Biochemist: How does an antibody grip a surface made largely of loops, where aromatic rings lie beside exposed backbone groups that need hydrogen bonds? That is the problem posed by our target, a CAP domain-containing protein from Rhodobacterales.

The target sequence is: MAASSIPNGLRFTVDPRAQGQASASLAGEVNEMRRQQGLPLLRSLGELDRIAAARAADMARNGYFSHYDARGETVIKRVRESGLSSCRTSENIAFGQDTPLQTAIEWMRSPGHRKAMLDSKVDYIGTARAVAQGRAYWVAVFSRLC

The starting antibody Fv is: VH: QVQLQQSGPGLVKPSGTLSLTCAVSGASIADGGYWSWVRQSPGRGLEWIGGIFATGFAHYSPSLKSRVTMSVDQPKNQFSLHLTSVTAADTAVYYCARGGPSLDYWGQGTLVTVSS VL: DIQLTQSPSSLSVSVGDRVTITCRASQAIGTNLAWYQQKPGKAPKLLLYAASSLASGVPSRFSGSGSGTDFTLTISSLQPEDFATYYCQHSEDLVFFGGGTKVEIK

In silico complex, binder last:
């Protein structure tokens, strides 16, 4: 039996199976924070969930934490490539929280993340989580479709 | 096992360029990852210099951004650091490392002394 | 720029002591905090990531806690091999390290 399914250099330090999963519960926690602030709730959108999942997986697979990926591009480019008619897009990312609630709480404690969560000019949300080798990455993508 | 092996000169003249290379074994830079340089001195402790992807896109510490570049040589499975216009304040032990949110593999360290 | 302040800067302790080291961030960083151990002449070694997750091969006497701005590294019963300098680190907005805490024999 050949061990050809996993490259030799990737056996113990990279998880090529890291996958992003949409997190409806994170979207719910964001919307609860918005409700408490008197803001309209954001609508979940499957394509934004897929974009968020790809972002979370990419960070988990490559071990980086940044809005900029290996191409120097942000989620704005990914939303445009998806064909969505977006005129406003932002992203929140987090690393290490065990639950969607903890993630949303910590975002509310951070001025930049809070601003994105409570943005009155967006109407859709996509959310996801990815874990690789005990590393949890959380992503929320906020968008206004125009 | 991922191993990071550093090479490069340990003595650099003031106003010169510090250049170090990190050879990676047990993993392939071309397969992805995020590859960093960190330095350590008695006066400033540990200081992240920058990190680079296989594509060549890099993030740099704001305090060093005007003087630093990093590069990747995918065929040789190496990544490199260049720091220009060095002064005595750049004397430090330089480490390469893998990762960004946490740095799970580190090179052996190279003491670079800036001296005339 | 999100600064990390460690305290104390050093402590003198005996084998078997419970050791607590703190790290404070100038702005909330969630749980995006790592801890490293460094012995003289060696590269730092990752102990904990995501505030509380043990890195592979790290003994269970090491633990981490905290979120937001206040974080703690605890060694429940110090062993002779634990005399070292400990650093915290975040990557919430680029990568920054704390100033270190030297744990030395009393």

Structural biologist: Every structure and binding effect here is computed, not measured. Numbering is sequential along each chain, rather than by an antibody scheme. Initially, the heavy chain covers much of the target's stretch from N62 to G72, while the light chain meets its F95, G96 and Q97.

Biochemist: In the first trial, which direction does binding move with heavy-chain G33→P and F53→W?

Structural biologist: Sharply downward, by prediction. Heavy-chain G33 in CDR-H1 hydrogen-bonds through its backbone to target N62, and heavy-chain F53 in CDR-H2 rests against target Y64, D69 and A70. The variant has no reliable pose. Proline restricts the backbone and tryptophan needs more room, so either could be responsible. The starting design remains the incumbent, our best so far.

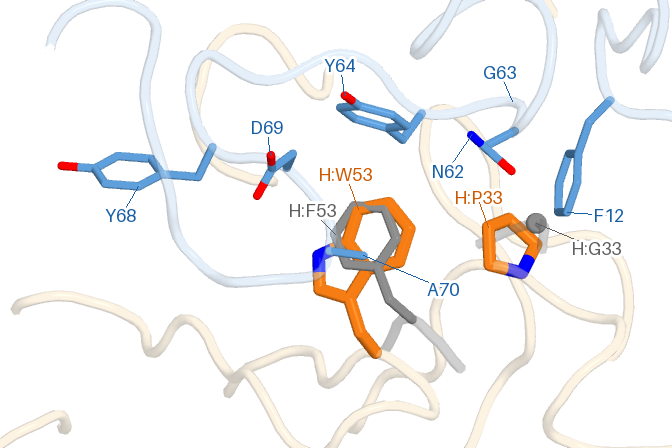
Heavy-chain G33→P and F53→W near target N62, Y64, D69 and A70, with old side chains gray, new ones orange and target residues blue. Here and below, any dashes link polar atoms that lie close in one sampled model; the discussion ignores those that don't recur across predictions.

Biochemist: With heavy-chain F57→L and G100→Y, would the antibody hold on more firmly?

Structural biologist: No, far less firmly in the prediction. Heavy-chain F57 in CDR-H2 lies against target Y68 and G72, while heavy-chain G100 in CDR-H3 bonds backbone to backbone with target G63. The new contacts are uncertain, but leucine lacks the flat ring, and tyrosine may obstruct that close backbone approach.

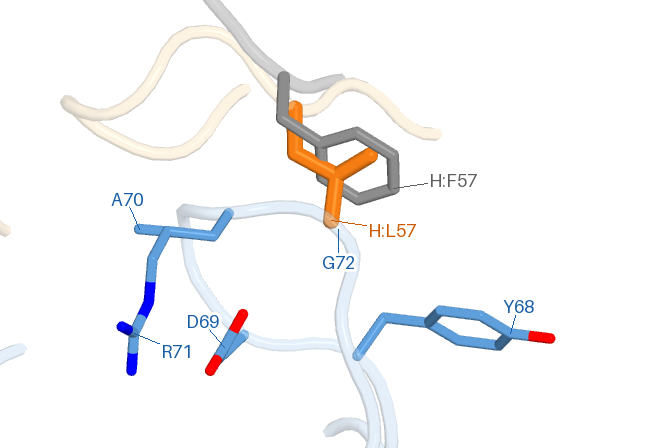
Heavy-chain F57→L overlaid on the incumbent's pose, near target Y68, A70 and G72.

Biochemist: Characterise the effect of light-chain N32→D and A50→L.

Structural biologist: Strongly unfavourable: predicted binding suffers. Light-chain N32 in CDR-L1 sits against target F95, whereas aspartate only grazes target F65 and F95. Leucine in CDR-L2 keeps alanine's contacts with target F95 and G96. However, the pose shifts, heavy-chain P101 leaves target Y137, and light-chain T31 loses its bond to target F95. Charge beside aromatic rings, added bulk, or both may be to blame.

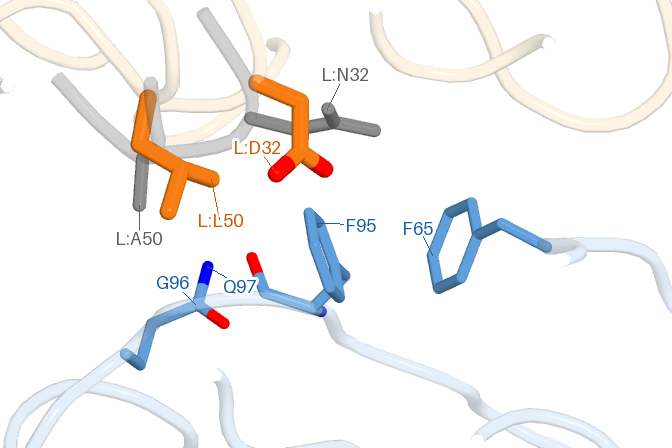
Light-chain N32→D and A50→L beside target F65, F95 and G96.

Biochemist: Is heavy-chain F53→L with T55→S a gain, a loss or neutral?

Structural biologist: A large predicted loss. Heavy-chain T55 in CDR-H2 touches target A70 and hydrogen-bonds to its backbone. Serine keeps the hydroxyl but drops a methyl, while leucine replaces the ring lying against target Y64. No dependable pose emerges, so a looser fit is only my inference.

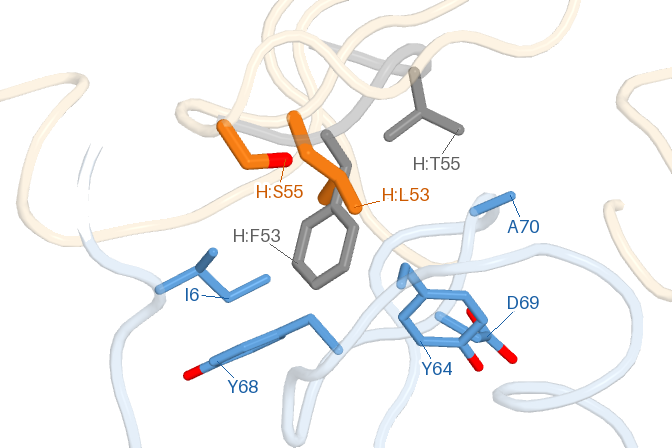
Heavy-chain F53→L and T55→S beside target Y64, D69 and A70.

Biochemist: Does heavy-chain H59→Q with light-chain T31→V lose, keep or gain affinity?

Structural biologist: It gains predicted affinity, and both mutations enter the incumbent. Glutamine in CDR-H2 preserves histidine's hydrogen bond to target S66. In CDR-L1, valine gives up threonine's bonds to the backbone of target F95, G96 and Q97, and nestles against the latter pair. Valine has a similar shape but is easier to strip of water, which may offset the lost bonds. Neither mutation can be credited alone.

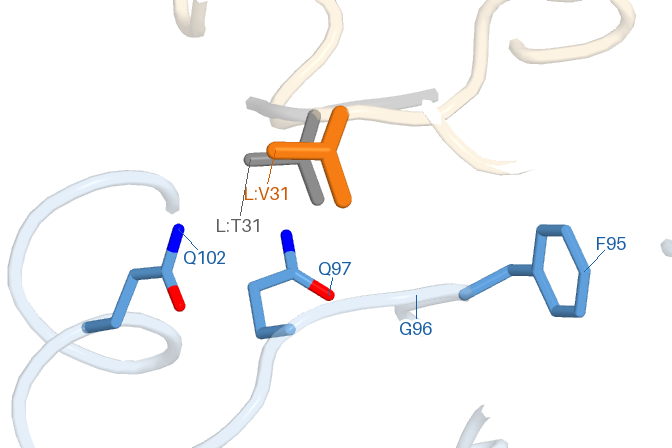
Light-chain T31→V beside target F95, G96 and Q97.

Biochemist: Your verdict on heavy-chain F53→W with light-chain A50→F: a help, a hindrance or neither?

Structural biologist: A severe hindrance, as modelled. In the new incumbent, light-chain A50 contacts target F95 and R135, and heavy-chain F53 still meets target Y64, D69 and A70. Enlarging side chains that already touch the target may crowd it, though there is no trustworthy pose to confirm that.

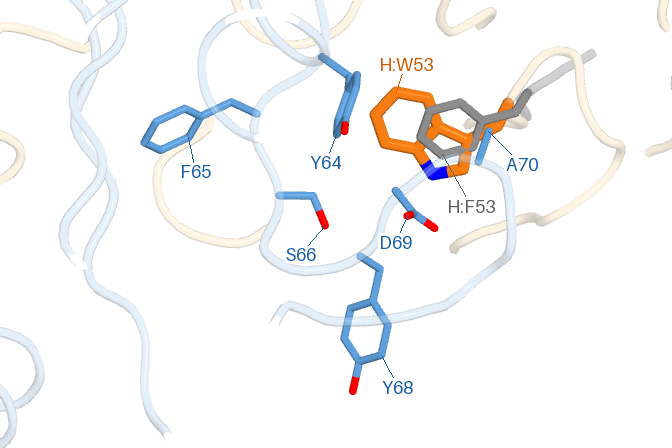
Heavy-chain F53→W overlaid on the incumbent's pose, near target Y64, D69 and A70.

Biochemist: Which way does binding go in the trial of heavy-chain G33→T and G100→Y?

Structural biologist: Steeply downward, the prediction says. These glycines use their backbones to bond to target N62 and G63, respectively. The variant cannot be placed reliably. Glycine permits close approaches and unusual backbone angles, and either replacement could interfere with those.

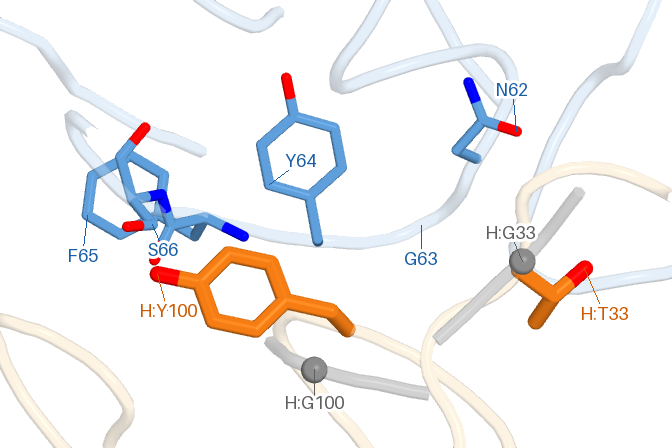
Heavy-chain G33→T and G100→Y overlaid on the incumbent's pose, near target N62, G63 and Y64.

Biochemist: Would heavy-chain G33→F and F53→W give a firmer hold?

Structural biologist: No, a much weaker one is expected. Phenylalanine reaches target R11 in place of glycine's bond to target N62, and tryptophan keeps target Y64 and A70 but loses D69. The antibody shifts and finds new contacts, including light-chain Q27 with target P111. Meanwhile heavy-chain Y34, Q59 and G100 lose interactions with target Y64, S66 and G63, respectively. The new contacts apparently do not compensate.

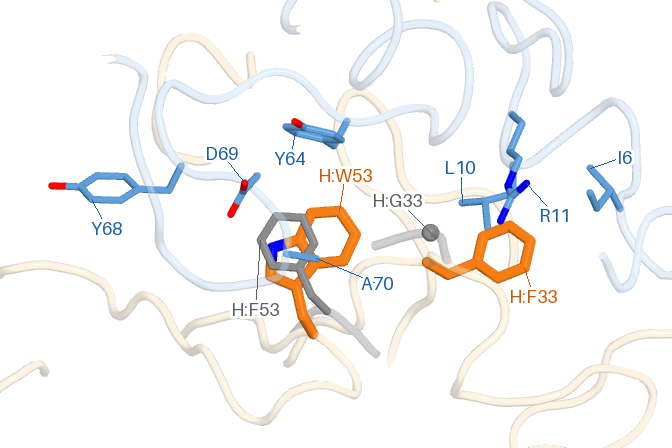
Heavy-chain G33→F and F53→W beside target R11, Y64 and A70.

Biochemist: How would you characterise heavy-chain G32→L with G99→F?

Structural biologist: Very unfavourable for computed binding. These glycines, in CDR-H1 and CDR-H3, only brush target N62 and G63, so their contacts hardly explain it. The variant has no convincing pose; perhaps large side chains distort the loops that carry the neighbouring backbone bonds.

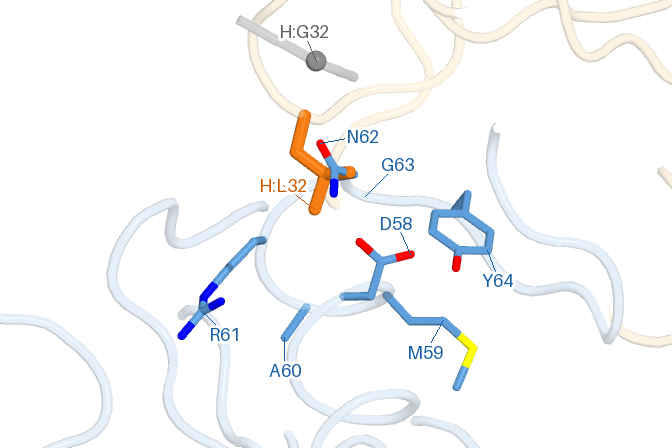
Heavy-chain G32→L overlaid on the incumbent's pose, near target R61, N62 and G63.

Biochemist: Label heavy-chain D31→H with G33→S as gain, loss or neutral.

Structural biologist: A predicted loss. In CDR-H1, aspartate skims target N62, while histidine skims target V14 instead. Serine still makes a backbone bond to target N62. Elsewhere, heavy-chain P101 parts from target Y64 and light-chain N32 from target F95, suggesting an indirect cost to packing on the aromatic patch.

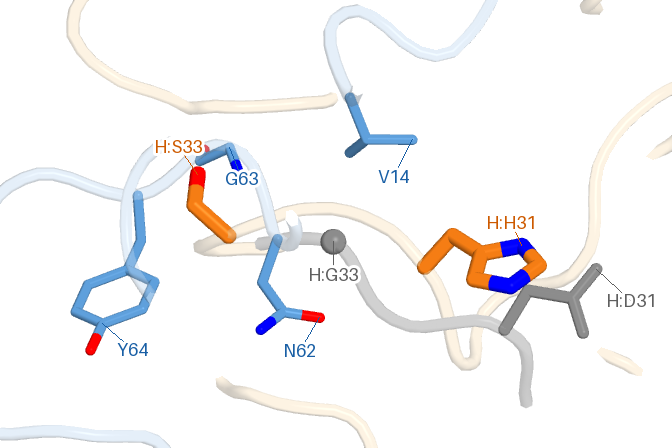
Heavy-chain D31→H and G33→S near target V14 and N62, with the incumbent overlaid on the new pose.

Biochemist: Does heavy-chain F53→H with G100→R lose, keep or gain affinity?

Structural biologist: It loses a great deal of predicted affinity. Histidine offers target Y64 and A70 a more polar ring, and arginine adds a long, charged side chain where glycine approaches target G63. Either might be disruptive, but the pose is too uncertain to say.

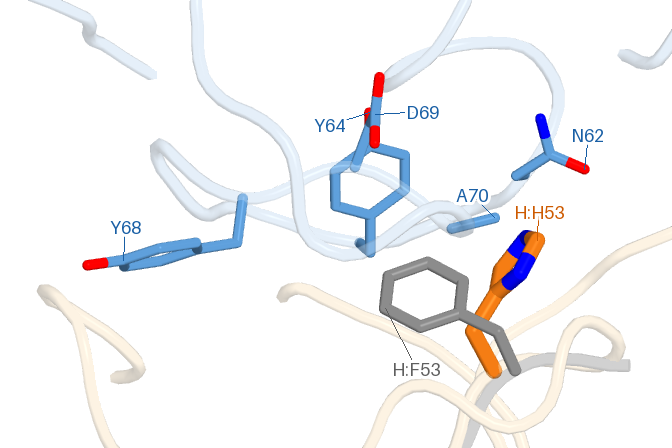
Heavy-chain F53→H overlaid on the incumbent's pose, near target Y64, D69 and A70.

Biochemist: Is light-chain N32→D with S91→R a help, a hindrance or neither?

Structural biologist: A hindrance, by prediction. Light-chain S91 in CDR-L3 scarcely reaches target F65, and arginine gains a hydrogen bond to that residue's backbone. But aspartate again loosens asparagine's contact with target F95. Although light-chain Y49 picks up that ring, light-chain V31 leaves target G96 and heavy-chain P101 leaves target Y64. This aromatic patch may tolerate charge poorly.

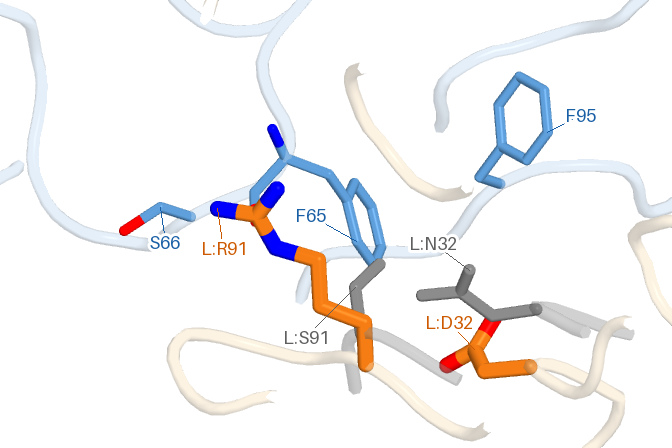
Light-chain N32→D and S91→R beside target F65, S66 and F95.

Biochemist: Where does binding move with heavy-chain F53→W and light-chain N32→W?

Structural biologist: Far downward, as computed. Both tryptophans keep the old contacts, the heavy-chain one adding target L10 and the light-chain one target F12 and F65. Yet the antibody moves, breaking the bonds from heavy-chain G33 and Q59 to target N62 and S66, and separating light-chain A28 from target R109. Extra local contact seems to come at the expense of overall fit.

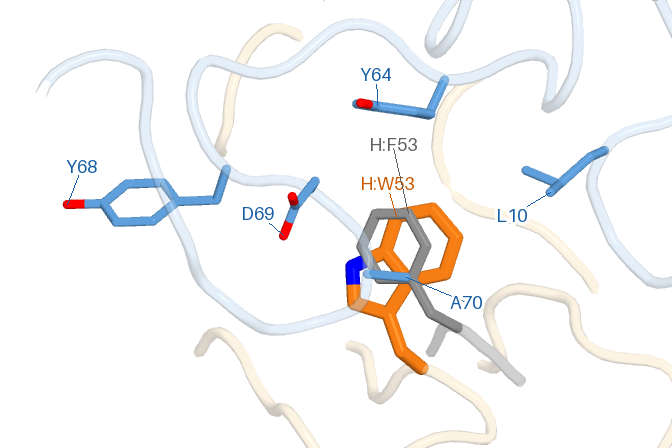
Heavy-chain F53→W beside target L10, Y64, D69 and A70.

Biochemist: Would light-chain S91→A and V95→I give a firmer hold?

Structural biologist: Yes, a firmer one is predicted, and both CDR-L3 mutations join the incumbent. Alanine, like serine, only grazes target F65, and neither valine nor isoleucine makes a lasting target contact. The contacts do not explain the gain. Removing a hydroxyl near a ring or improving the antibody's internal packing might contribute.

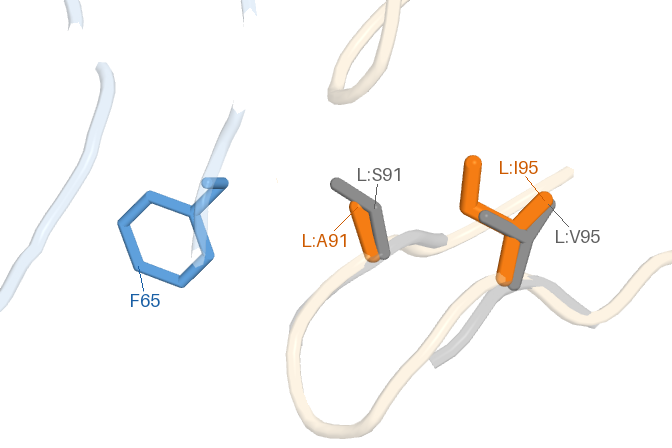
Light-chain S91→A and V95→I, shown with target F65.

Biochemist: Characterise the trial of heavy-chain D104→L and Y105→S.

Structural biologist: Unfavourable: modelled binding suffers. Heavy-chain D104 forms a salt bridge with target R135 in the starting design, but in the incumbent it merely brushes target F12 and T13. Heavy-chain Y105 just reaches target L10. Neither replacement holds a steady contact. With so little lost directly, the original residues may matter by shaping CDR-H3.

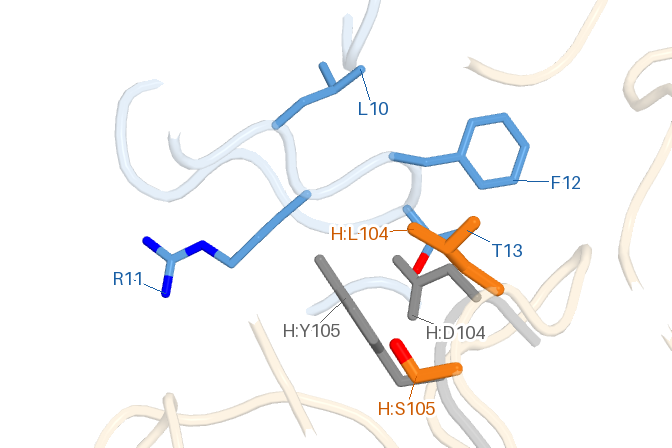
Heavy-chain D104→L and Y105→S, shown with target L10, F12 and T13.

Biochemist: Which design comes out best overall?

Structural biologist: The one carrying heavy-chain H59→Q and light-chain T31→V, S91→A and V95→I. It is predicted to bind far better than the start, with a confidently modelled interface.

Its sequence is: VH: QVQLQQSGPGLVKPSGTLSLTCAVSGASIADGGYWSWVRQSPGRGLEWIGGIFATGFAQYSPSLKSRVTMSVDQPKNQFSLHLTSVTAADTAVYYCARGGPSLDYWGQGTLVTVSS VL: DIQLTQSPSSLSVSVGDRVTITCRASQAIGVNLAWYQQKPGKAPKLLLYAASSLASGVPSRFSGSGSGTDFTLTISSLQPEDFATYYCQHAEDLIFFGGGTKVEIK

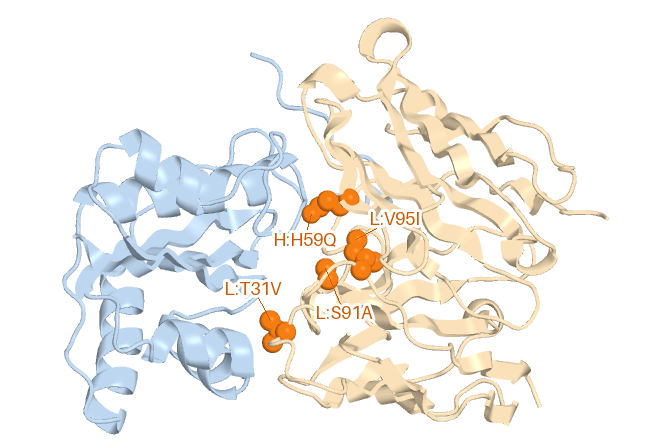
The final complex, with the target pale blue, the antibody pale orange and side chains that differ from the start as orange spheres.

Biochemist: So what does this target want from a binder?

Structural biologist: The predictions favour close backbone pairing, with heavy-chain G33 and Y34 bonding to target N62 and heavy-chain G100 to target G63. Around that, they favour phenyl rings at heavy-chain 53 and 57 against target Y64, Y68 and A70, and heavy-chain P101 among target Y64, F65, F95 and Y137. Polar heavy-chain T55 and Q59 and light-chain S67 supply hydrogen bonds to target A70, S66 and E106, respectively. Near target F65 and F95 through Q97, compact uncharged residues do best: light-chain V31, N32 and A91.

They disfavour variants that replace those heavy-chain glycines or their glycine neighbours, exchange heavy-chain F53, enlarge light-chain A50, or put charge beside target F65 and F95. Because the mutations all come in pairs, each individual preference is an inference. Overall, the predictions favour small changes that preserve the pose over large side chains that add contacts while displacing it.